The target is the RbsD/FucU domain-containing protein from Salinibacterium; the sequence shown may be one domain of it.
Target sequence: MISAPIIHPPILSALAAAGHKSTIMIADAHFAAATTAGRRATVAYLNFTEGTPLTSDVLATLMQMVPFERYTSMVTPDGFHSPVSAEVEALLGSDVPHDLLEREEFYDLIRGDDLILCIVTGDTRRFANVLVTVGVNTRSTVS
Starting binder, an 88-residue minibinder: QSLIELLRELARVIKTEPQYAIVTRAISYVLEAAESGDEEDAETAARVLRAAARSSLRFFRFHGEDDEESREVRRLAERALERVDRMQ
Everything reported here, structures and outcomes alike, is computed from predicted models and scored at the binding interface, not measured.

What happens when Thr44, on the binder's third helix, becomes Ser (Thr44→Ser)?
Result: Computed binding goes up plainly. Thr44 rests against target Ala86 and Glu87; Ser44 keeps the Glu87 contact and adds a hydrogen bond to it, while a backbone hydrogen bond from binder Ser55 to target Gln64 disappears. Ser keeps the hydroxyl but is smaller, which may let it suit the polar, acidic Glu87 better. The replacement stays and defines the new baseline.

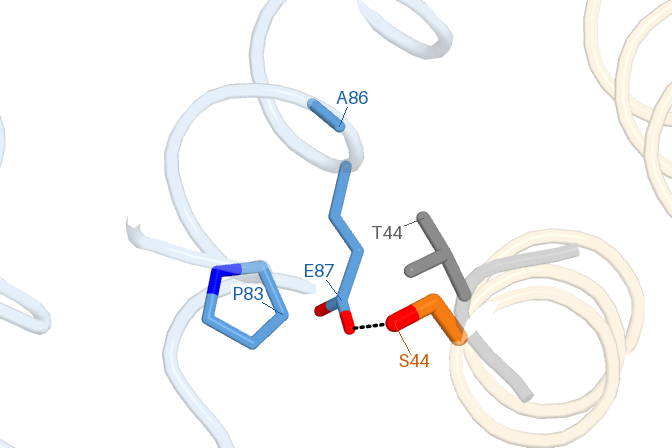
Close-up of Thr44→Ser, with the old side chain in gray, the new one in orange and target residues Pro83, Ala86 and Glu87 in blue. Dashes in these pictures mark polar contacts in a single prediction; the description keeps to bonds found in a majority of the models.

Does a larger aromatic ring help at Phe62, near the end of helix 3 (Phe62→Trp)?
Result: Predicted affinity is essentially unchanged. Phe62 lies against target Ser3, Ala4 and Pro5, whereas Trp62 only grazes Ser3. The contacts don't explain why losing so much costs so little. The baseline keeps Phe62.

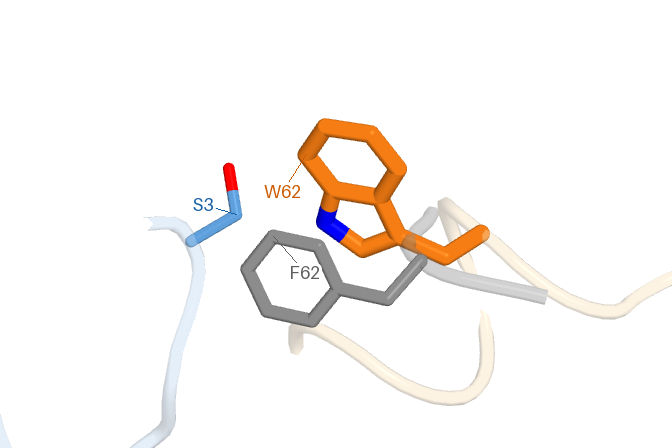
Close-up of Phe62→Trp near target Ser3, with the old binder laid onto the new pose.

What do two nonpolar swaps do together, one on helix 2 and one on helix 4 (Ile22→Met/Val84→Leu)?
Result: The variant is predicted to bind more tightly, by a plain margin. Met22 covers the same target residues as Ile22: Ala60, Met63 and Leu91. Residue 84 has no lasting contact with the target in either form. Elsewhere, binder Phe59 gains contact with Gln64, and Arg58 loses its hydrogen bond to Thr61. Flexible, nonpolar Met plausibly suits this greasy patch, but the pair is not separated, so neither replacement earns the credit alone. Both carry forward.

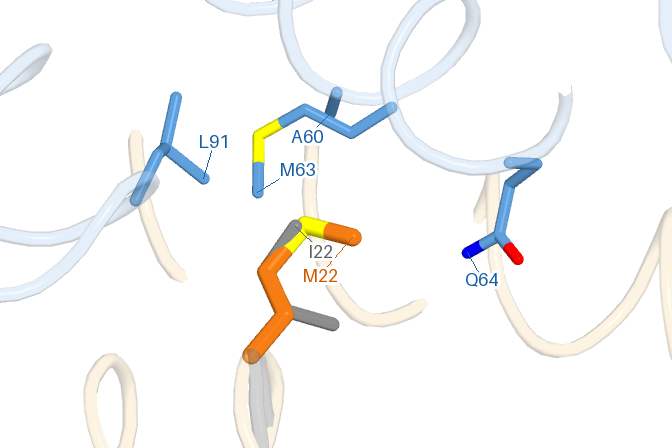
Close-up of Ile22→Met, with target residues Ala60, Met63, Gln64 and Leu91.

Can helix 3 absorb four replacements at once (Glu40→Gln/Ala52→Lys/Phe59→Leu/Phe62→His)?
Result: Computed binding goes down sharply. In the baseline, Phe59 leans on target Gln64 and Phe62 on Ser3 and Ala4, while Glu40 and Ala52 make only slight contact. The variant has no reliable predicted placement, so its new contacts can't be read. Losing two aromatic rings may contribute, though the four effects are tangled together. The baseline stands.

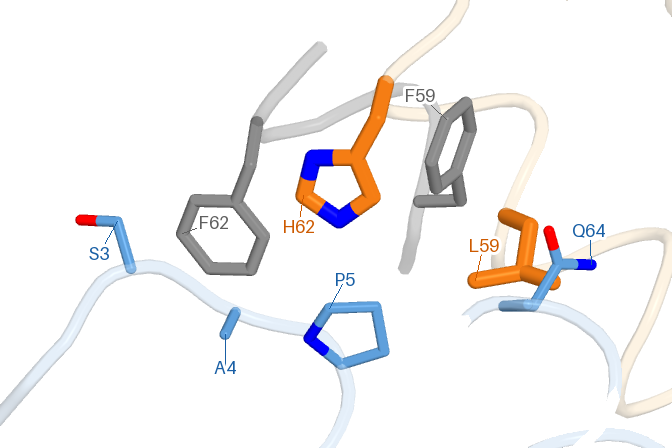
Close-up of Phe59→Leu and Phe62→His, with the variant laid onto the earlier design's pose and target Ser3, Ala4, Pro5 and Gln64 drawn.

How does the binder respond to changes on both helix 2 and helix 3 (Met22→Phe/Arg25→Trp/Ala52→Gly/Arg58→His)?
Result: The set is predicted to destabilize the complex severely. Baseline Arg25 hydrogen-bonds to the target's backbone at Ala90 and Leu91 and lies against Gly93; Met22 covers Ala60, Met63 and Leu91. The model gives no trustworthy position for the variant. Trp can't replace Arg's positive charge, a possible factor, but no single replacement can be blamed. None is kept.

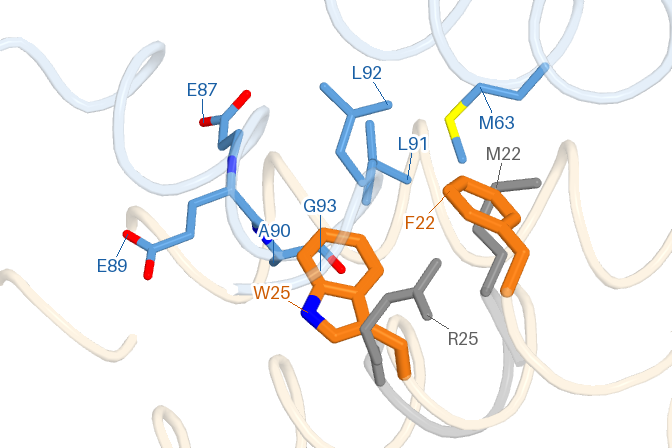
Close-up of Met22→Phe and Arg25→Trp, with the variant laid onto the earlier design's pose and target Met63, Glu87, Glu89, Ala90, Leu91, Leu92 and Gly93 drawn.

Does it matter whether residue 63, late in helix 3, is His or Arg (His63→Arg)?
Result: Predicted affinity stays about level. His63 makes only passing contact with target Ser3 and Pro5, and Arg63 makes none that lasts, although neighboring Phe62 picks up Pro5. A residue with so little contact probably has little to lose. The baseline retains His63.

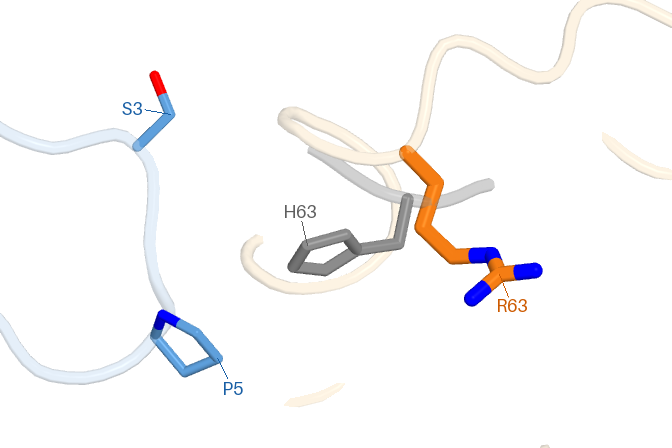
Close-up of His63→Arg, with target residues Ser3 and Pro5.

Is there room for a slightly larger nonpolar side chain at Ala51, in the middle of helix 3 (Ala51→Val)?
Result: The variant is predicted to bind far more weakly. Ala51 touches target Ser56; Val51 touches both Ser56 and Asp57. The extra contact doesn't explain the loss, but Val's added bulk may be crowding a tight spot. Ala51 stays in the baseline.

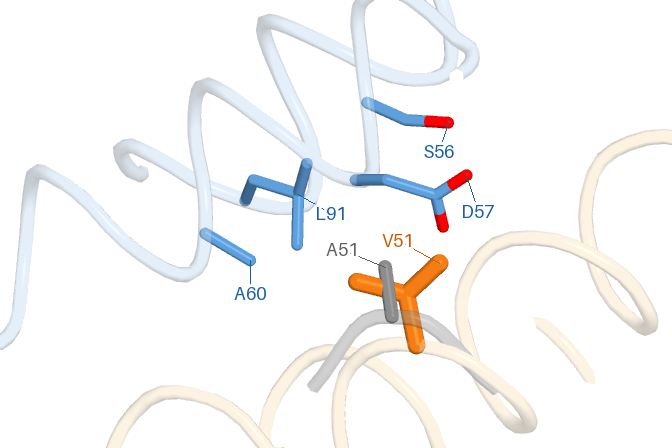
Close-up of Ala51→Val, with target residues Ser56, Asp57, Ala60 and Leu91.

What if Glu40, at the start of helix 3, becomes a large aromatic (Glu40→Trp)?
Result: Computed binding goes down by a large amount. Glu40 only brushes target Pro83, and Trp40 finds no lasting partner. Binder Ser55 even gains a hydrogen bond to the backbone of target Ala60. These contacts leave the size of the drop unexplained. Glu40 remains.

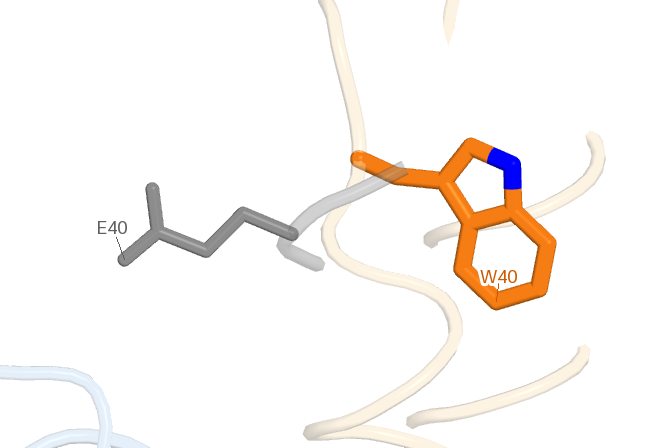
Close-up of Glu40→Trp, with the old binder laid onto the new pose and no target residue close enough to be drawn.

Can Met and Phe trade roles across helices 2 and 3 (Met22→Phe/Phe59→Met)?
Result: Predicted affinity is much lower. Phe22 loses Ala60 and keeps only light contact with Met63 and Leu91, while Met59 still rests on Gln64. Elsewhere there are gains: Tyr29 reaches Ala86, and Ser55 hydrogen-bonds to the backbone of Ala60 and, through its own backbone, to Gln64. Rigid Phe may fit the patch around Met63 less well than flexible Met, though the paired change leaves this unproven. The baseline is unchanged.

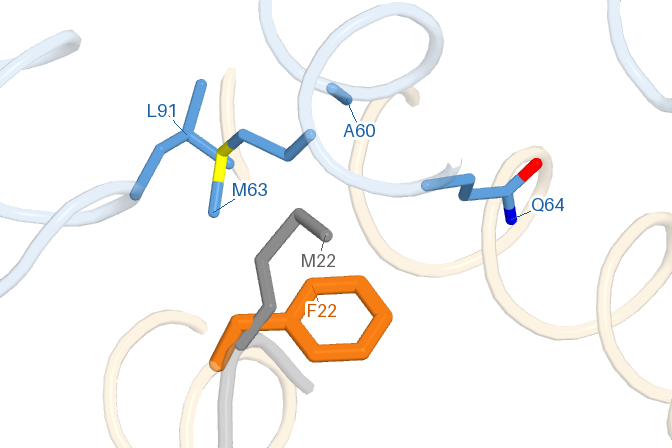
Close-up of Met22→Phe, with target residues Ala60, Met63, Gln64 and Leu91.

Would a polar side chain serve better at position 51 (Ala51→Asn)?
Result: The replacement is predicted to destabilize the complex strongly. Asn51 hydrogen-bonds to target Asp57 and touches Ala60, but gives up Ser56. Around it, Met22 and Ser55 both lose Ala60, and Arg47 loses its packing against Arg125; Arg58 gains Pro5. Like Val, Asn is bigger than Ala, so size may again be the difficulty. Ala51 is retained.

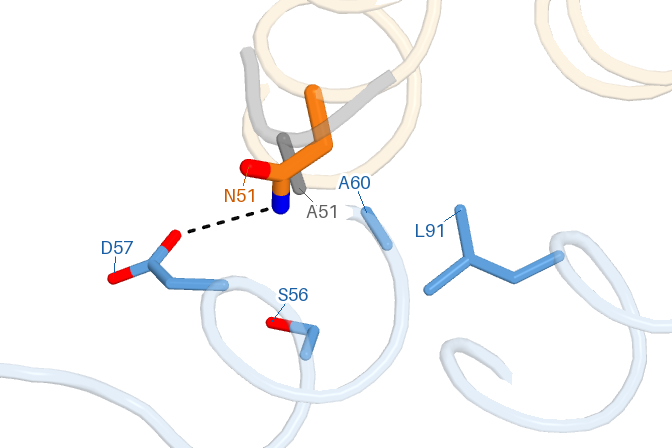
Close-up of Ala51→Asn, with target residues Ser56, Asp57, Ala60 and Leu91.

What follows from four replacements spread over helices 2 and 3 (Tyr29→Ala/Ser44→Asn/Ser55→Trp/Ser56→Thr)?
Result: Computed binding falls steeply. The baseline has Tyr29 against target Ala90, Ser44 bonded to Glu87, and Ser55 resting on Ala60 with a hydrogen bond to Gln64; Ser56 barely meets Gln64. No dependable pose emerges for the variant. Trp is far larger than Ser at position 55 and may not fit, but the other changes could matter as much. All four are dropped.

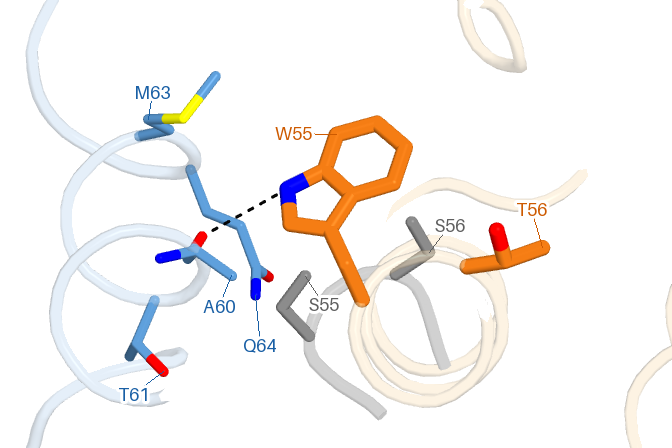
Close-up of Ser55→Trp and Ser56→Thr, with target residues Ala60, Thr61, Met63 and Gln64.

How does a set that alters charge at three positions fare (Met22→Arg/Arg25→Gln/Ser55→Glu/Phe62→Leu)?
Result: This variant is predicted to bind far more weakly. The baseline contacts at stake are Met22's nonpolar patch, Arg25's hydrogen bonds to the backbone of Ala90 and Leu91, Ser55's hydrogen bond to Gln64 and Phe62's packing on Ser3 and Ala4. The variant's own arrangement is too uncertain to interpret. Putting a charge among nonpolar residues at position 22 is one plausible problem among several. The baseline holds.

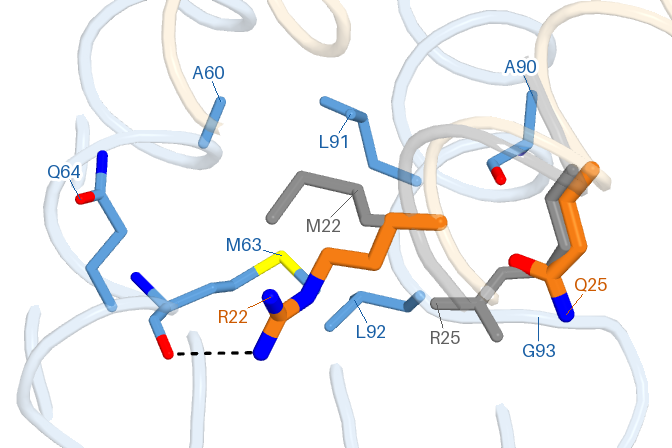
Close-up of Met22→Arg and Arg25→Gln, with target residues Ala60, Met63, Gln64, Ala90, Leu91, Leu92 and Gly93.

What does the charge at position 22 do by itself (Met22→Arg)?
Result: Predicted affinity again drops a long way. Met22 lies against Ala60, Met63 and Leu91, and the model can't place the Arg22 variant with confidence. Here the replacement is isolated: it is enough for a large predicted loss, probably because a charged side chain is poorly matched to these nonpolar neighbors. Met22 stays.

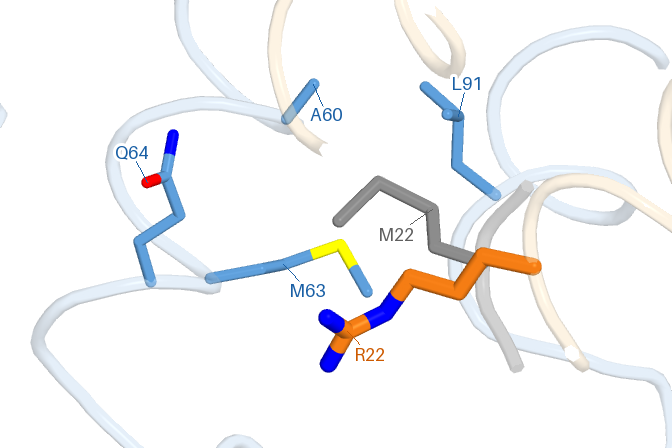
Close-up of Met22→Arg, with target residues Ala60, Met63, Gln64 and Leu91.

Can helix 3 take a long charged side chain at 55 along with a smaller ring at 62 (Ser55→Lys/Phe62→His)?
Result: The pair is predicted to destabilize the complex by a wide margin. Ser55 touches Ala60 and hydrogen-bonds to Gln64, while Phe62 covers Ser3 and Ala4. The variant's placement is unreliable. Lys is much longer than Ser and may crowd Ala60, yet His62 could share the blame. Neither replacement is adopted.

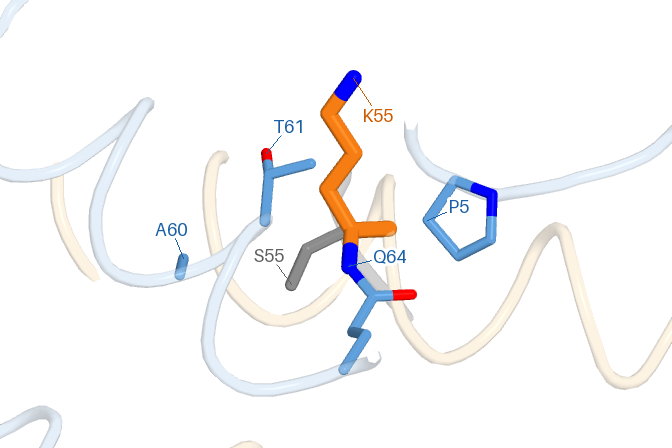
Close-up of Ser55→Lys, with target residues Pro5, Ala60, Thr61 and Gln64.

Can aromatic rings take over from two arginines (Arg25→Phe/Glu40→Gln/Arg47→Phe/Ala52→Tyr)?
Result: Computed binding goes down heavily. Baseline Arg47 forms a salt bridge with target Glu87 and also lies against Leu54 and Arg125, despite the like charge of the latter. Arg25 bonds to the backbone of Ala90 and Leu91. With no credible pose, the variant's contacts stay unknown. Phe can't form a salt bridge, which may be part of the loss. The baseline keeps its arginines.

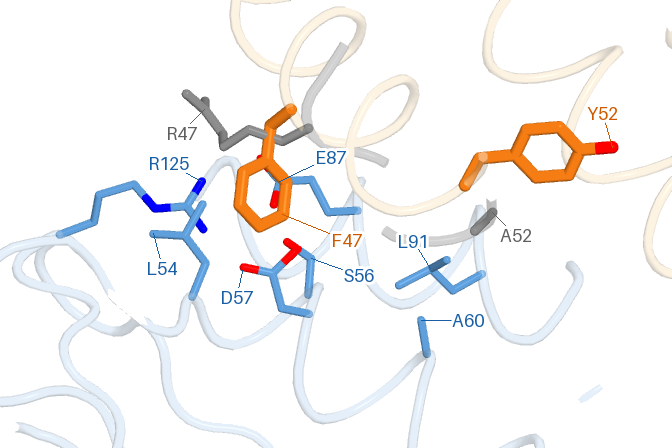
Close-up of Arg47→Phe and Ala52→Tyr, with the variant laid onto the earlier design's pose and target Leu54, Ser56, Asp57, Ala60, Glu87, Leu91 and Arg125 drawn.

What if helix 3 is trimmed at two positions while two others change polarity or charge (Ser55→Ala/Ser56→Gln/Phe59→Gly/Glu78→Arg)?
Result: The variant is predicted to bind more tightly, a plain gain. Ala55 loses the hydrogen bond to Gln64 but rests on both Ala60 and Gln64. Gly59 keeps only a trace of Phe59's contact with Gln64, and neither Gln56 nor Arg78 has a lasting partner. Meanwhile Arg25 gains Ala90 and Phe62 gains Pro5. Smaller side chains may allow a closer fit here, but the four effects aren't separated. All four join the baseline.

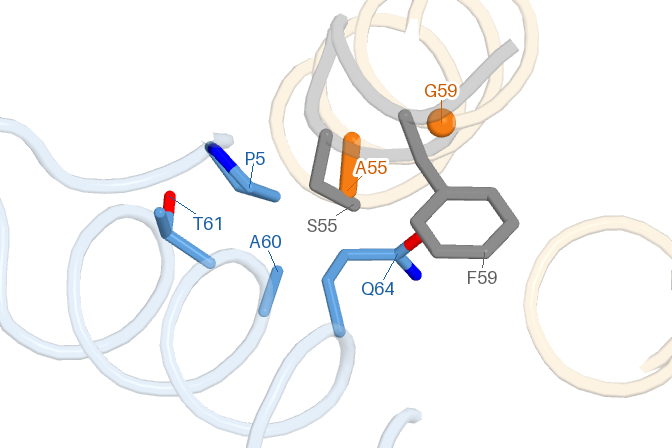
Close-up of Ser55→Ala and Phe59→Gly, with target residues Pro5, Ala60, Thr61 and Gln64.

Does trimming Val48 on helix 3, along with a loop change, pay off too (Val48→Ala/Asp67→Ser)?
Result: Predicted affinity is lower, plainly but not drastically. Val48 sits firmly against Glu87, Ala90 and Leu91; Ala48 touches them only lightly. Arg25 also loses Ala90, and Ser44 its hydrogen bond to Glu87. Residue 67 has no lasting contact before or after. The smaller nonpolar surface of Ala is the likelier reason, though the pair is untested separately. Val48 and Asp67 remain.

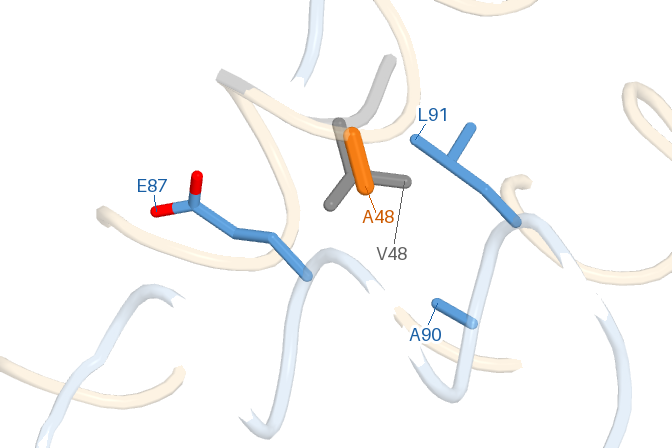
Close-up of Val48→Ala, with target residues Glu87, Ala90 and Leu91.

How do three tyrosines and a conservative charge swap behave together (Arg25→Tyr/Val48→Tyr/Arg54→Lys/Gly59→Tyr)?
Result: Computed binding goes down by a large margin. Baseline Arg25 bonds to the backbone of Ala90 and Leu91, Val48 covers Glu87, Ala90 and Leu91, and Arg54 and Gly59 make marginal contact. The model doesn't settle on a usable pose. Three bulky rings may be too much for this surface, but which one matters is unknown. The baseline is kept.

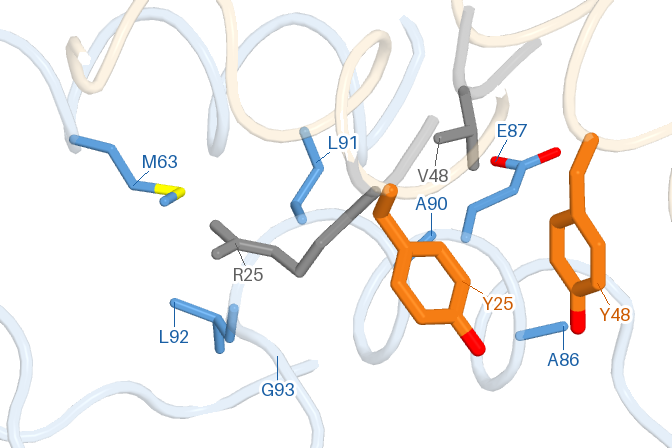
Close-up of Arg25→Tyr and Val48→Tyr, with target residues Met63, Ala86, Glu87, Ala90, Leu91, Leu92 and Gly93.

Can Lys stand in for Arg25 while three other contact positions change (Arg25→Lys/Tyr29→Leu/Arg47→Tyr/Arg58→Asn)?
Result: The set is predicted to bind much more weakly. At stake are Arg25's backbone hydrogen bonds, Tyr29's contact with Ala86 and Ala90, and Arg47's salt bridge with Glu87; Arg58 only skims Pro5. The variant's pose can't be trusted. Tyr47 lacks the positive charge for that salt bridge, a likely but unisolated factor. The baseline doesn't change.

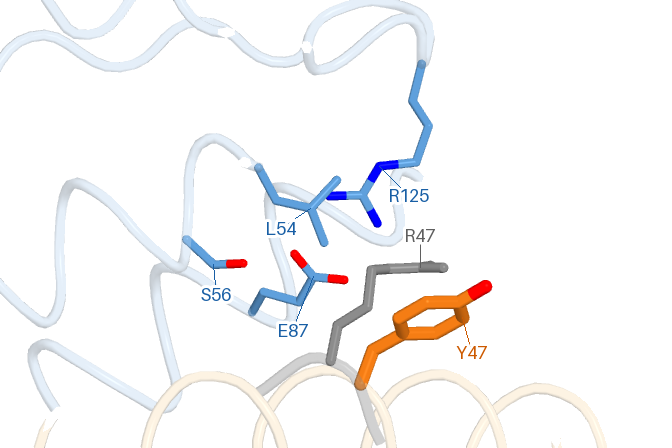
Close-up of Arg47→Tyr, with target residues Leu54, Ser56, Glu87 and Arg125.

The best design overall is therefore the baseline carrying Ile22→Met, Thr44→Ser, Ser55→Ala, Ser56→Gln, Phe59→Gly, Glu78→Arg and Val84→Leu. It is predicted to bind far more tightly than the starting binder.
Best design: QSLIELLRELARVIKTEPQYAMVTRAISYVLEAAESGDEEDAESAARVLRAAARAQLRGFRFHGEDDEESREVRRLARRALERLDRMQ

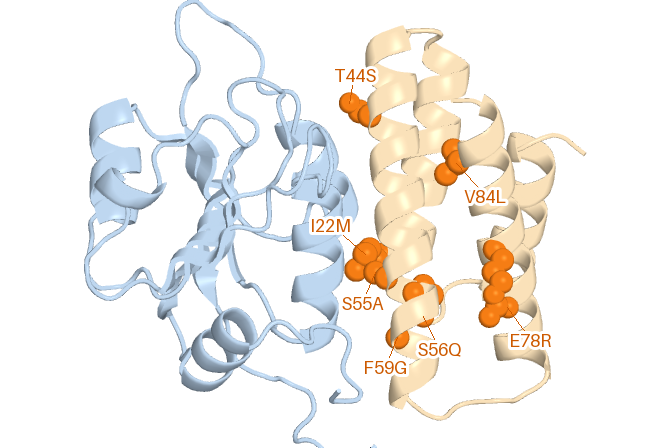
The whole complex, with the target in pale blue, the binder in pale orange and the side chains that differ from the start as orange spheres.

What does this target want from a binder? The predictions favor a flexible nonpolar side chain at position 22, against Ala60, Met63 and Leu91. Arg there is costly on its own, and Phe appears only in sets that fail. At 51 they favor Ala: both larger side chains, tested singly, lose heavily. At 44, a small hydroxyl beside Glu87 does best.

Other lessons are less certain because edits came together. Arg25, bonded to the target's backbone, and Arg47, paired with Glu87, look worth keeping; every set replacing either does far worse. The same holds for Tyr29 against Ala86 and Ala90. Val48 seems a good size, with Ala weaker and Tyr part of a failed set. Position 55 appears to favor something small, since Ala arrives with a gain and Trp, Glu and Lys with losses. Gly59 also arrives in that gain, without proof that it helps.

At 62, an aromatic ring is the safe choice: Trp matches Phe, while sets with His or Leu fail. Position 63 tolerates Arg. Avoid Trp at 40, even though Glu40 hardly meets the target: a sparse contact doesn't guarantee a harmless change.